# Side-chain preferences of a minibinder against a Campylobacter phosphopantetheine-binding protein

The target is a phosphopantetheine-binding protein from Campylobacter.

Target sequence: DFMVNMSDIKTIFSNIGRNDIDENVDDLFEKKIMDSIAIMDLVGAIEDFYGIEIDFDYLEYDNFKNLFTIQNMIESILSNE

Starting minibinder: DEEVRELLEEFVEVFRRRNPGSELSEEERARLEVAVEEAVEVFEKHPGRLDAEFLEELIEILENTDDPREIRNAAKLLKLEAEVIVEEVEEQQ

Predicted complex (target, then binder):
Amino acid sequence: DFMVNMSDIKTIFSNIGRNDIDENVDDLFEKKIMDSIAIMDLVGAIEDFYGIEIDFDYLEYDNFKNLFTIQNMIESILSNE
Amino acid sequence: DEEVRELLEEFVEVFRRRNPGSELSEEERARLEVAVEEAVEVFEKHPGRLDAEFLEELIEILENTDDPREIRNAAKLLKLEAEVIVEEVEEQQ
């Protein structure tokens, strides 16, 4: 029911001012592409986009490493609602 | 390095003061303490990789919030940064 479109995830990054980030970035934390503080802005943007609350147990490197892991994380959250 | 170490000690002191009095569950508070301790161990092992400005921002969050979720946020962000440092070190090997 909740296949998360990659284009929606790119829109979320655009909403926080990061049009430069897409699925070609393997690791968002490499070379300081995104820092740990910026992840809180991203979390808020995801929550706003989908109307959900992300449990902070999801706030882990493996969930936020790249757009694919973010996609999988969001699909998991939406499936459990 | 001395500045970062002092800030890290300050973070831990503020966190330990604020965490027990929060509305978070006892189990969550204990997990947060473990997470902070583990992160500190990583930073001590890799002293040149942690930014003083990052710690200053987290301390400001802890000092200016009445929201127990922000205490959790600060602890989780500290742990996330430690995880990032470990991954960077492993990739260089």
């Amino acid at each position: 029911d909740f296949m998360v479109n990659m284009s929606d995830i790119k829109t979320i990054f655009s909403n926080i001012g990061r049009n430069d980030i897409d699925e070609n970035v393997d690791d968002l934390f490499e070379k300081k592409i995104m820092d740990s503080i910026a992840i809180m802005d991203l979390v808020g943007a995801i929550e706003d986009f989908y109307g959900i609350e992300i449990d902070f147990d999801y706030l882990e490197y493996d969930n936020f490493k790249n757009l694919f892991t973010i996609q999988n994380m969001i699909e998991s959250i939406l499936s459990n609602e | 390095d001395e500045e970062v170490r002092e800030l890290l000690e300050e973070f831990v002191e503020v966190f330990r003061r604020r965490n027990p009095g929060s509305e978070l569950s006892e189990e969550e508070r204990a997990r947060l303490e473990v997470a902070v301790e583990e992160a500190v161990e990583v930073f001590e092992k890799h002293p040149g990789r942690l930014d003083a400005e990052f710690l200053e921002e987290l301390i400001e969050i802890l000092e200016n919030t009445d929201d127990p979720r922000e205490i959790r946020n600060a602890a989780k962000l500290l742990k996330l940064e430690a995880e990032v440092i470990v991954e960077e070190v492993e990739e260089q090997q």

All structures here are generated by modelling, and every effect on binding is predicted from them rather than measured.

## The surface around target Ser36, Ile37 and Met40

With R69A/L77V in place, predicted binding stays level, and the starting design remains the incumbent. Both positions lie in the binder's fourth helix. Leu77 rests against target Ser36, Ile37 and Met40, and the smaller valine reaches the same residues, so a shorter hydrophobic side chain appears sufficient. Neither arginine nor alanine at binder position 69 makes a lasting contact.

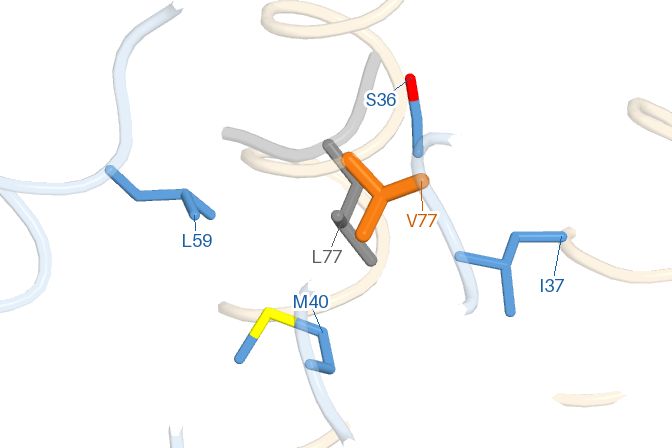
L77V beside target Ser36, Ile37 and Met40, with the old side chain in gray, the new one in orange and target residues in blue. The close-ups each come from a single predicted structure, whose polar contacts are dashed; the text follows the consensus of the predictions, so the two can differ.

With N73F/L80Y introduced, the predicted affinity falls steeply. In the incumbent's fourth helix, Asn73 lies against target Met40, while Leu80 sits among target Phe29, Ser36, Ile39, Glu60 and Tyr61. The variant cannot be placed reliably on the target, so its contacts are unknown. Bulk at 73 or a hydroxyl in the largely nonpolar site around 80 could be responsible.

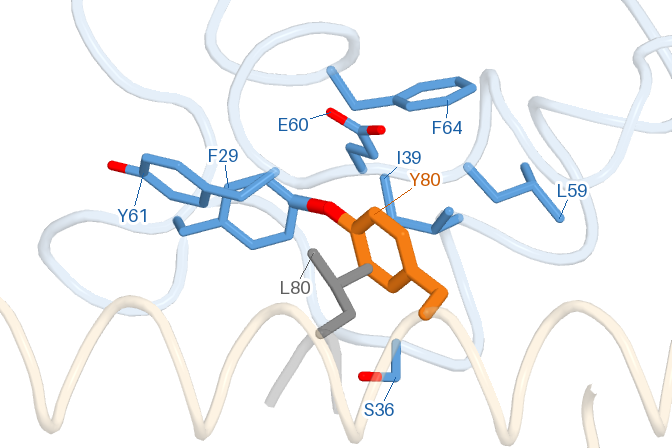
L80Y with target Phe29, Ser36, Ile39, Glu60 and Tyr61.

The substitution E57L is computed to bind worse than the incumbent. Glu57, in the binder's third helix, only grazes target Ile37, whereas leucine settles against it. A new hydrophobic contact would ordinarily help, so the contacts leave this loss unexplained.

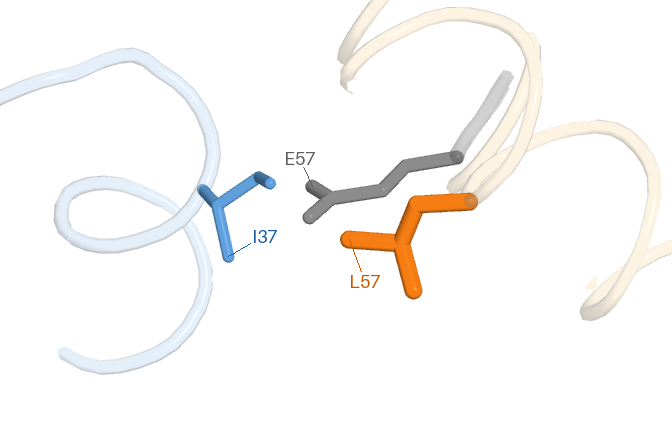
E57L beside target Ile37.

## Target Phe56, Tyr61 and the surface between them

In terms of predicted binding, R72H/E87R leaves the binder on par with the incumbent and is not retained. Within the fourth helix, histidine replaces Arg72 against target Phe56, and arginine replaces Glu87 against target Tyr61. Binder Leu58 also comes to touch target Ile37. Tolerance of the charge reversal suggests that position 87 serves mainly to lay a long side chain along an aromatic ring.

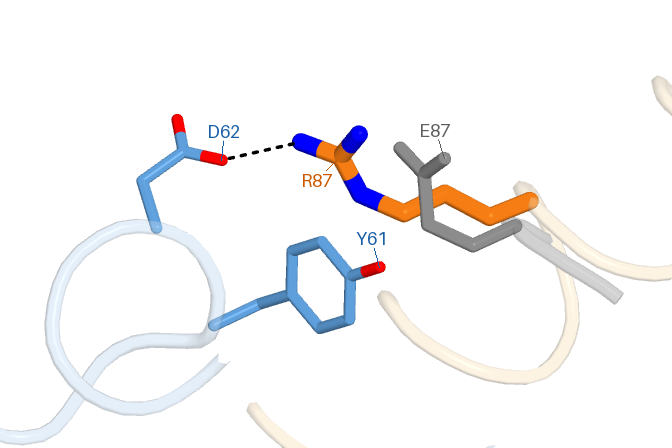
E87R with target Tyr61 and Asp62.

With the incumbent as the baseline, R69H/L80Q greatly lowers the expected affinity, and the model finds no dependable arrangement of the complex. Binder Arg69 has no stable partner to lose and has already tolerated alanine. Suspicion therefore falls on Gln80, which would bring a polar amide to target Phe29 and Ile39, although the pair does not isolate it.

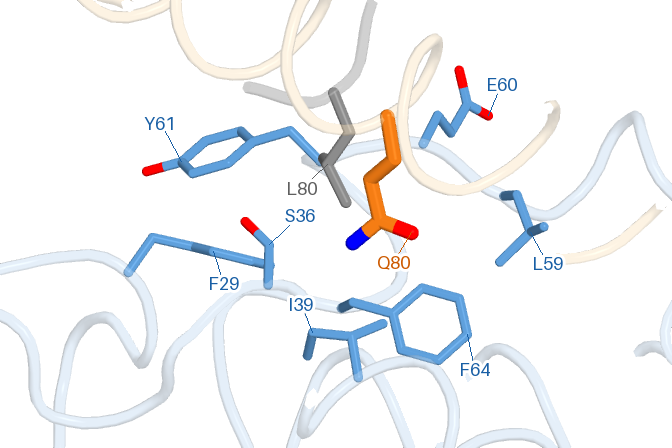
L80Q with target Phe29, Ser36, Ile39, Glu60 and Tyr61.

With L77E in place, predicted binding falls, and the binder's position again becomes uncertain. Binder Leu77 covers target Ser36, Ile37 and Met40, as valine also can. Glutamate would have to shed water to meet that surface, with no positive partner among those residues, which plausibly explains the loss.

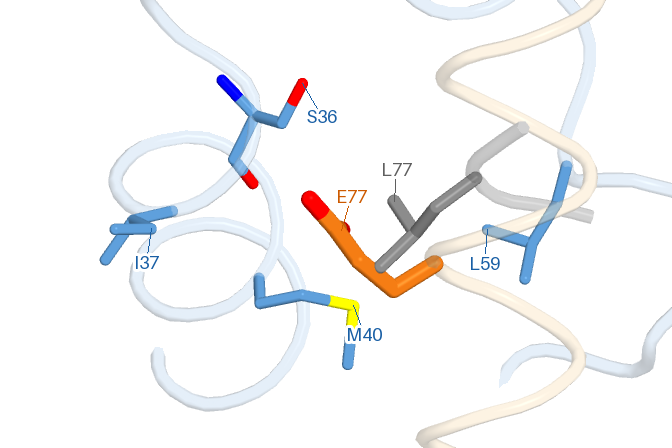
L77E with target Ser36, Ile37 and Met40.

With E28Q/F54M introduced, the modelled affinity holds steady, and the incumbent stands. In the binder's second helix, Glu28 has no persistent contact, while glutamine reaches target Phe56. In the third, methionine only brushes target Ser36 and Ile37, where Phe54 lies firmly against Ile37. Binder Leu80 also loses target Ser36. These changes may offset one another, or each may matter little.

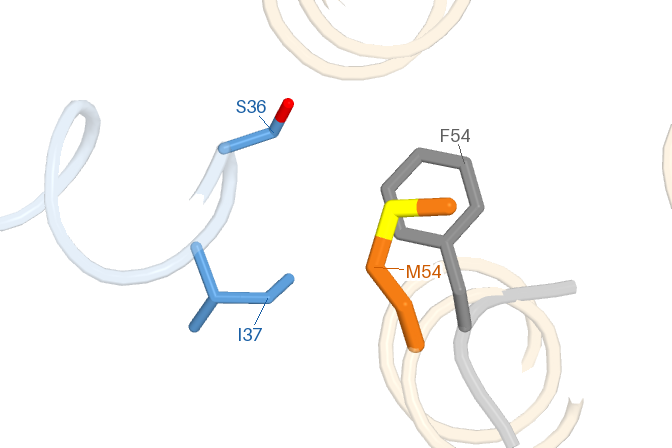
F54M beside target Ser36 and Ile37.

## The edge at target Asp27 and Glu30

A35I/E91R is predicted to bind far better than the incumbent and replaces it, so both substitutions are carried forward. Glu91, at the end of the binder's fourth helix, holds a negative charge near target Asp27 and Glu30. Arginine instead forms a salt bridge with Asp27 and lies against Glu30, and binder Leu58 gains contact with target Ile37. Turning repulsion into attraction is the likeliest explanation. Position 35, in the binder's second helix, makes no stable target contact with either residue, but isoleucine could contribute indirectly.

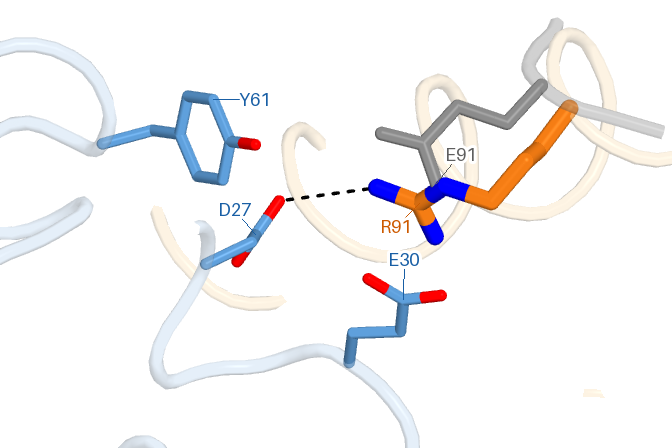
E91R with target Asp27, Glu30 and Tyr61.

## Target Phe56 and the flanking contacts

For binding the target, L32I/K76I is expected to be inferior to the incumbent. Binder position 32, in the second helix, still touches target Phe56, and position 76, in the fourth, still touches Phe56 and Leu59. Binder Ile35 gains Phe56, and binder Lys79 gains a hydrogen bond to the Leu59 backbone. However, binder Leu80 loses target Phe29 and Ser36, Leu58 loses target Ile37, and Glu83 approaches the like charge of target Glu60. The branched side chains may shift how the binder sits.

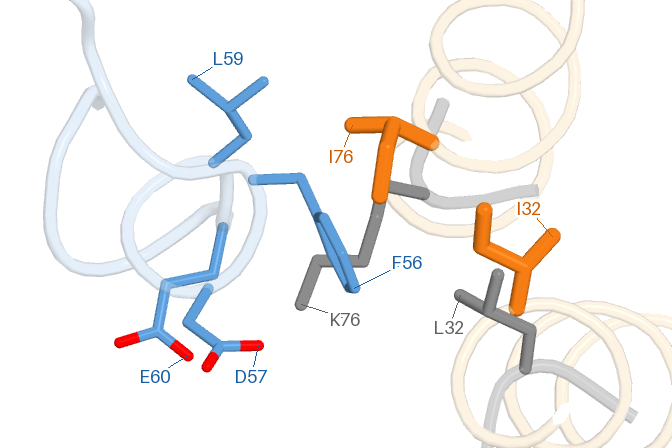
L32I/K76I with target Phe56, Asp57, Leu59 and Glu60.

Taking the incumbent as the baseline, A75V lowers the computed affinity. Neither residue at this fourth-helix position contacts the target steadily, yet binder Leu32 loses its contact with target Phe56. Valine is bulkier and less suited to a helix than alanine, so it may disturb the binder's own packing.

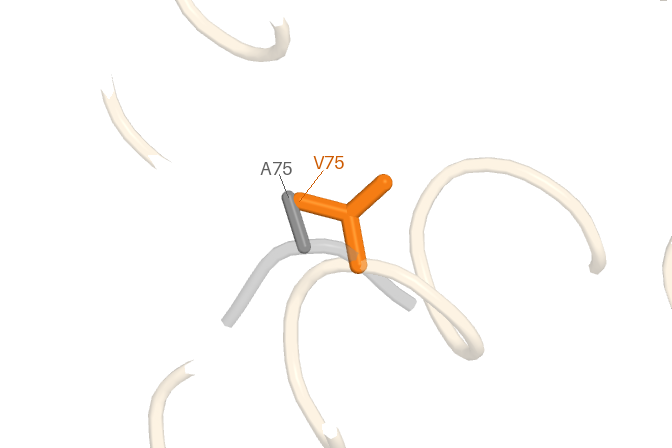
A75V, with no target residue close enough to be drawn.

With R72K/K76H in place, predicted binding is about level, and the incumbent is kept. Binder Lys72 touches target Phe56 as arginine does. Binder His76 preserves the contacts of Lys76 with target Phe56 and Leu59 and adds a hydrogen bond to the Phe56 backbone. Binder Asn73 gains Phe56 while Leu32 loses it. Both positions seem to accept other polar side chains that can cover this surface.

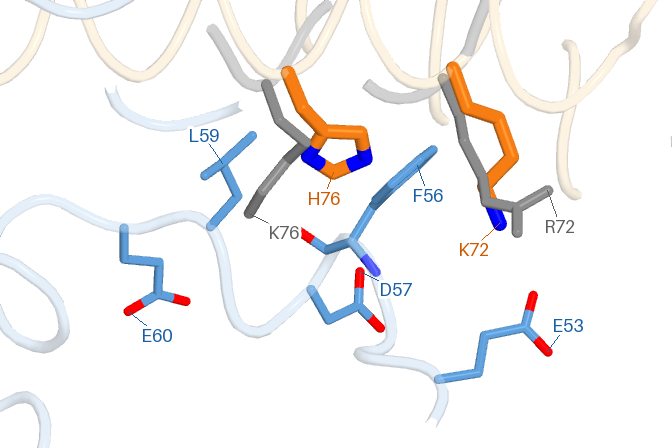
R72K/K76H with target Phe56, Asp57, Leu59 and Glu60.

With E57H introduced, the predicted affinity drops. Binder Glu57 lies against target Ile37 in this incumbent, and histidine does too, while binder Leu32 loses target Phe56. Since leucine also fares worse here, glutamate may serve the binder's helix or its charge balance in a way the target contacts do not reveal.

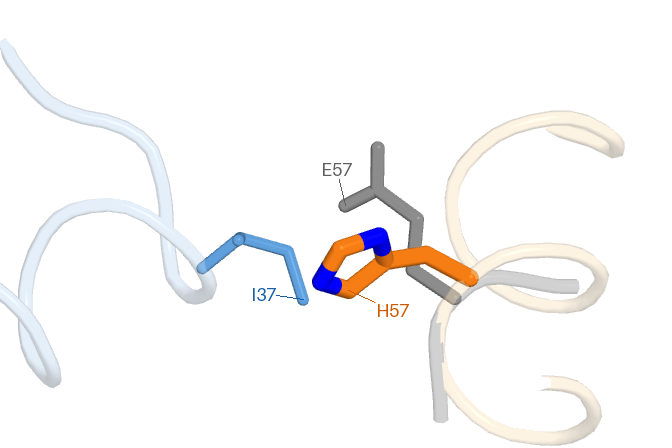
E57H beside target Ile37.

The pair K76L/E81D is computed to bind far worse than the incumbent. Binder Leu76 keeps target Phe56 and Leu59, but Asp81, further along the same helix, lacks the hydrogen bond that Glu81 makes to target Ser36. Binder Phe54 gains Ser36, while Leu58 loses target Ile37 and Glu83 no longer rests on target Tyr61. Aspartate is probably too short to reach the serine hydroxyl. Position 76 may share the blame, since both variants with an aliphatic residue there lose ground.

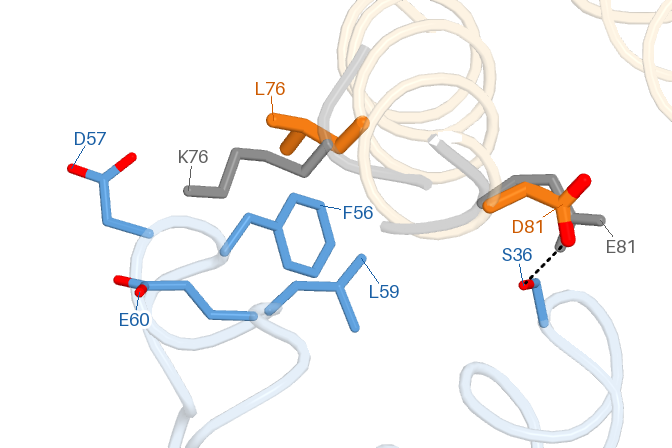
K76L/E81D with target Ser36, Phe56, Leu59 and Glu60.

## The charges around target Phe56 and at Lys32

In modelled binding, R31Y/D51N makes the binder inferior to the incumbent. Arg31, in the binder's second helix, forms a salt bridge with target Asp57, which tyrosine trades for contact with target Phe56. Asp51, in a binder loop, pairs with target Lys32, whereas neutral asparagine finds no lasting partner. The aromatic contact apparently cannot make up for the lost charge pairing, though the cost of each substitution is unknown.

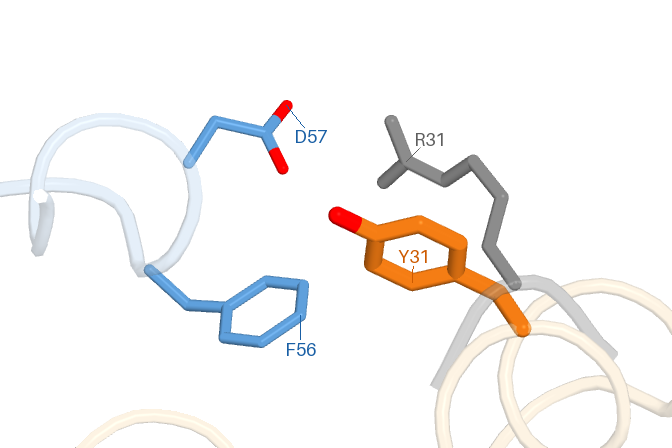
R31Y beside target Phe56 and Asp57.

With the incumbent as the baseline, E28R raises the predicted affinity and is carried forward. Binder Glu28 only skims target Phe56. Arginine lies against that ring and forms salt bridges with the neighbouring Asp55 and Asp57. Elsewhere, binder Arg69 hydrogen-bonds to the backbone of target Ile54, binder Val84 and Arg91 engage target Tyr61, and binder Leu80 loses target Ile39. Glutamine at 28 also reaches Phe56, in a variant with no predicted gain, which points to the positive charge as the useful feature.

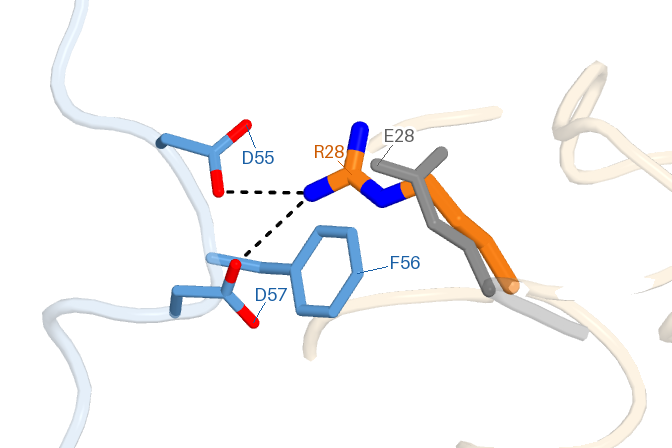
E28R with target Asp55, Phe56 and Asp57.

## The site lined by target Phe29, Ile39 and Tyr61

With N73L/L80F in place, predicted binding falls. Binder Leu80 touches target Phe29, Ser36 and Tyr61, and phenylalanine gives up Ser36 while extending to Ile39, Glu60 and Phe64. At binder position 73, leucine meets target Met40, where asparagine meets Leu59. Binder Lys76 meanwhile loses its contact with target Asp57 and its salt bridge with Glu60, which may outweigh the added hydrophobic contact.

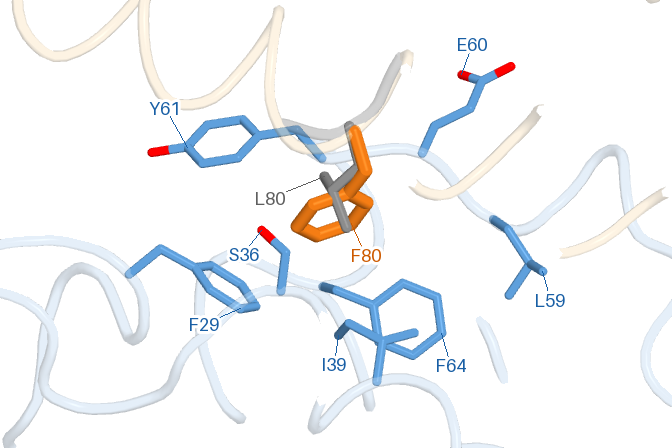
L80F, in the N73L/L80F variant, with target Phe29, Ile39, Glu60, Tyr61 and Phe64.

With L24I/L80F introduced, the predicted affinity rises, and this variant becomes the incumbent. Position 24, in a binder loop, touches target Phe56 as either residue. Binder Phe80 retains target Phe29, Ser36 and Tyr61 and adds Ile39, Glu60 and Phe64. Binder Leu77 gains target Ser36 and Ile37, and Arg69 gains target Glu53, while Arg91 loses its hydrogen bond to target Tyr61. The ring plausibly fills the site more completely than leucine does. Comparison with the preceding variant suggests that Leu73 is harmful, but Ile24 may also help, and phenylalanine is never tested alone.

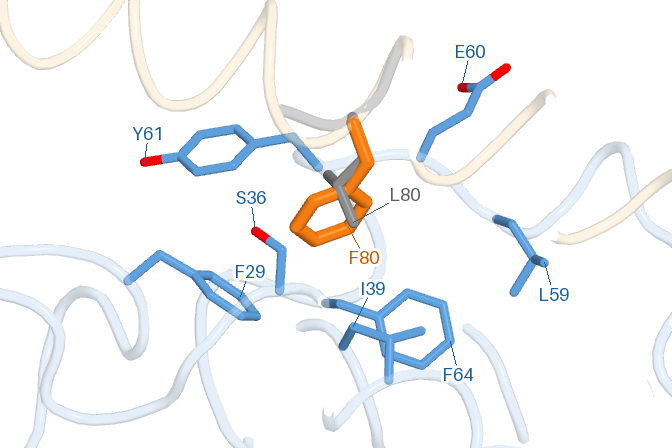
L80F, in the L24I/L80F variant, with target Phe29, Ser36, Ile39, Tyr61 and Phe64.

## What the target favors

The best design carries L24I/E28R/A35I/L80F/E91R. Its interface is modelled with confidence, and it is predicted to bind far better than the starting design.

Final sequence: DEEVRELLEEFVEVFRRRNPGSEISEERRARLEVIVEEAVEVFEKHPGRLDAEFLEELIEILENTDDPREIRNAAKLLKFEAEVIVEEVERQQ

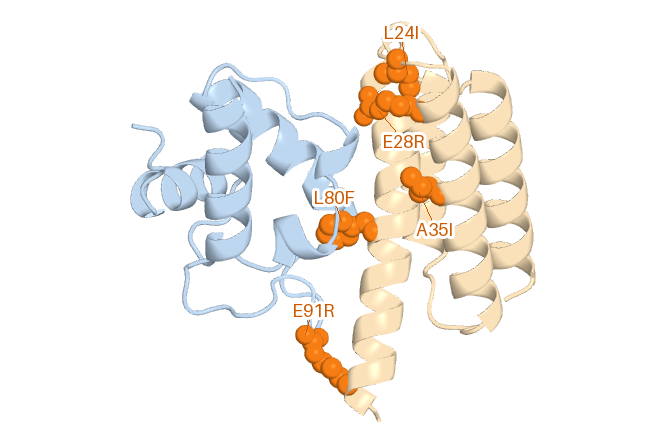
The final complex, with the target in pale blue, the binder in pale orange and side chains that differ from the start as orange spheres.

The predictions favor a hydrophobic centre on the binder's fourth helix. Position 77 takes leucine or valine against target Ser36, Ile37 and Met40, and position 80 takes leucine or, in a suitable background, phenylalanine among target Phe29, Ile39, Tyr61 and Phe64. Beside this centre, they favor keeping Glu81 within reach of target Ser36, asparagine at 73, and lysine or histidine at 76. Positions 72 and 87 are more permissive.

Around the edge, they favor complementary charge: binder Arg28 facing target Asp55 and Asp57, Arg91 facing Asp27 and Glu30, and Asp51 facing Lys32.

The predictions disfavor glutamate at binder position 77, replacement of Glu57 with leucine or histidine, and valine in place of Ala75. Paired substitutions also argue, less conclusively, against glutamine or tyrosine at 80, large hydrophobic residues at 73, aliphatic residues at 76, aspartate at 81 and tyrosine in place of Arg31.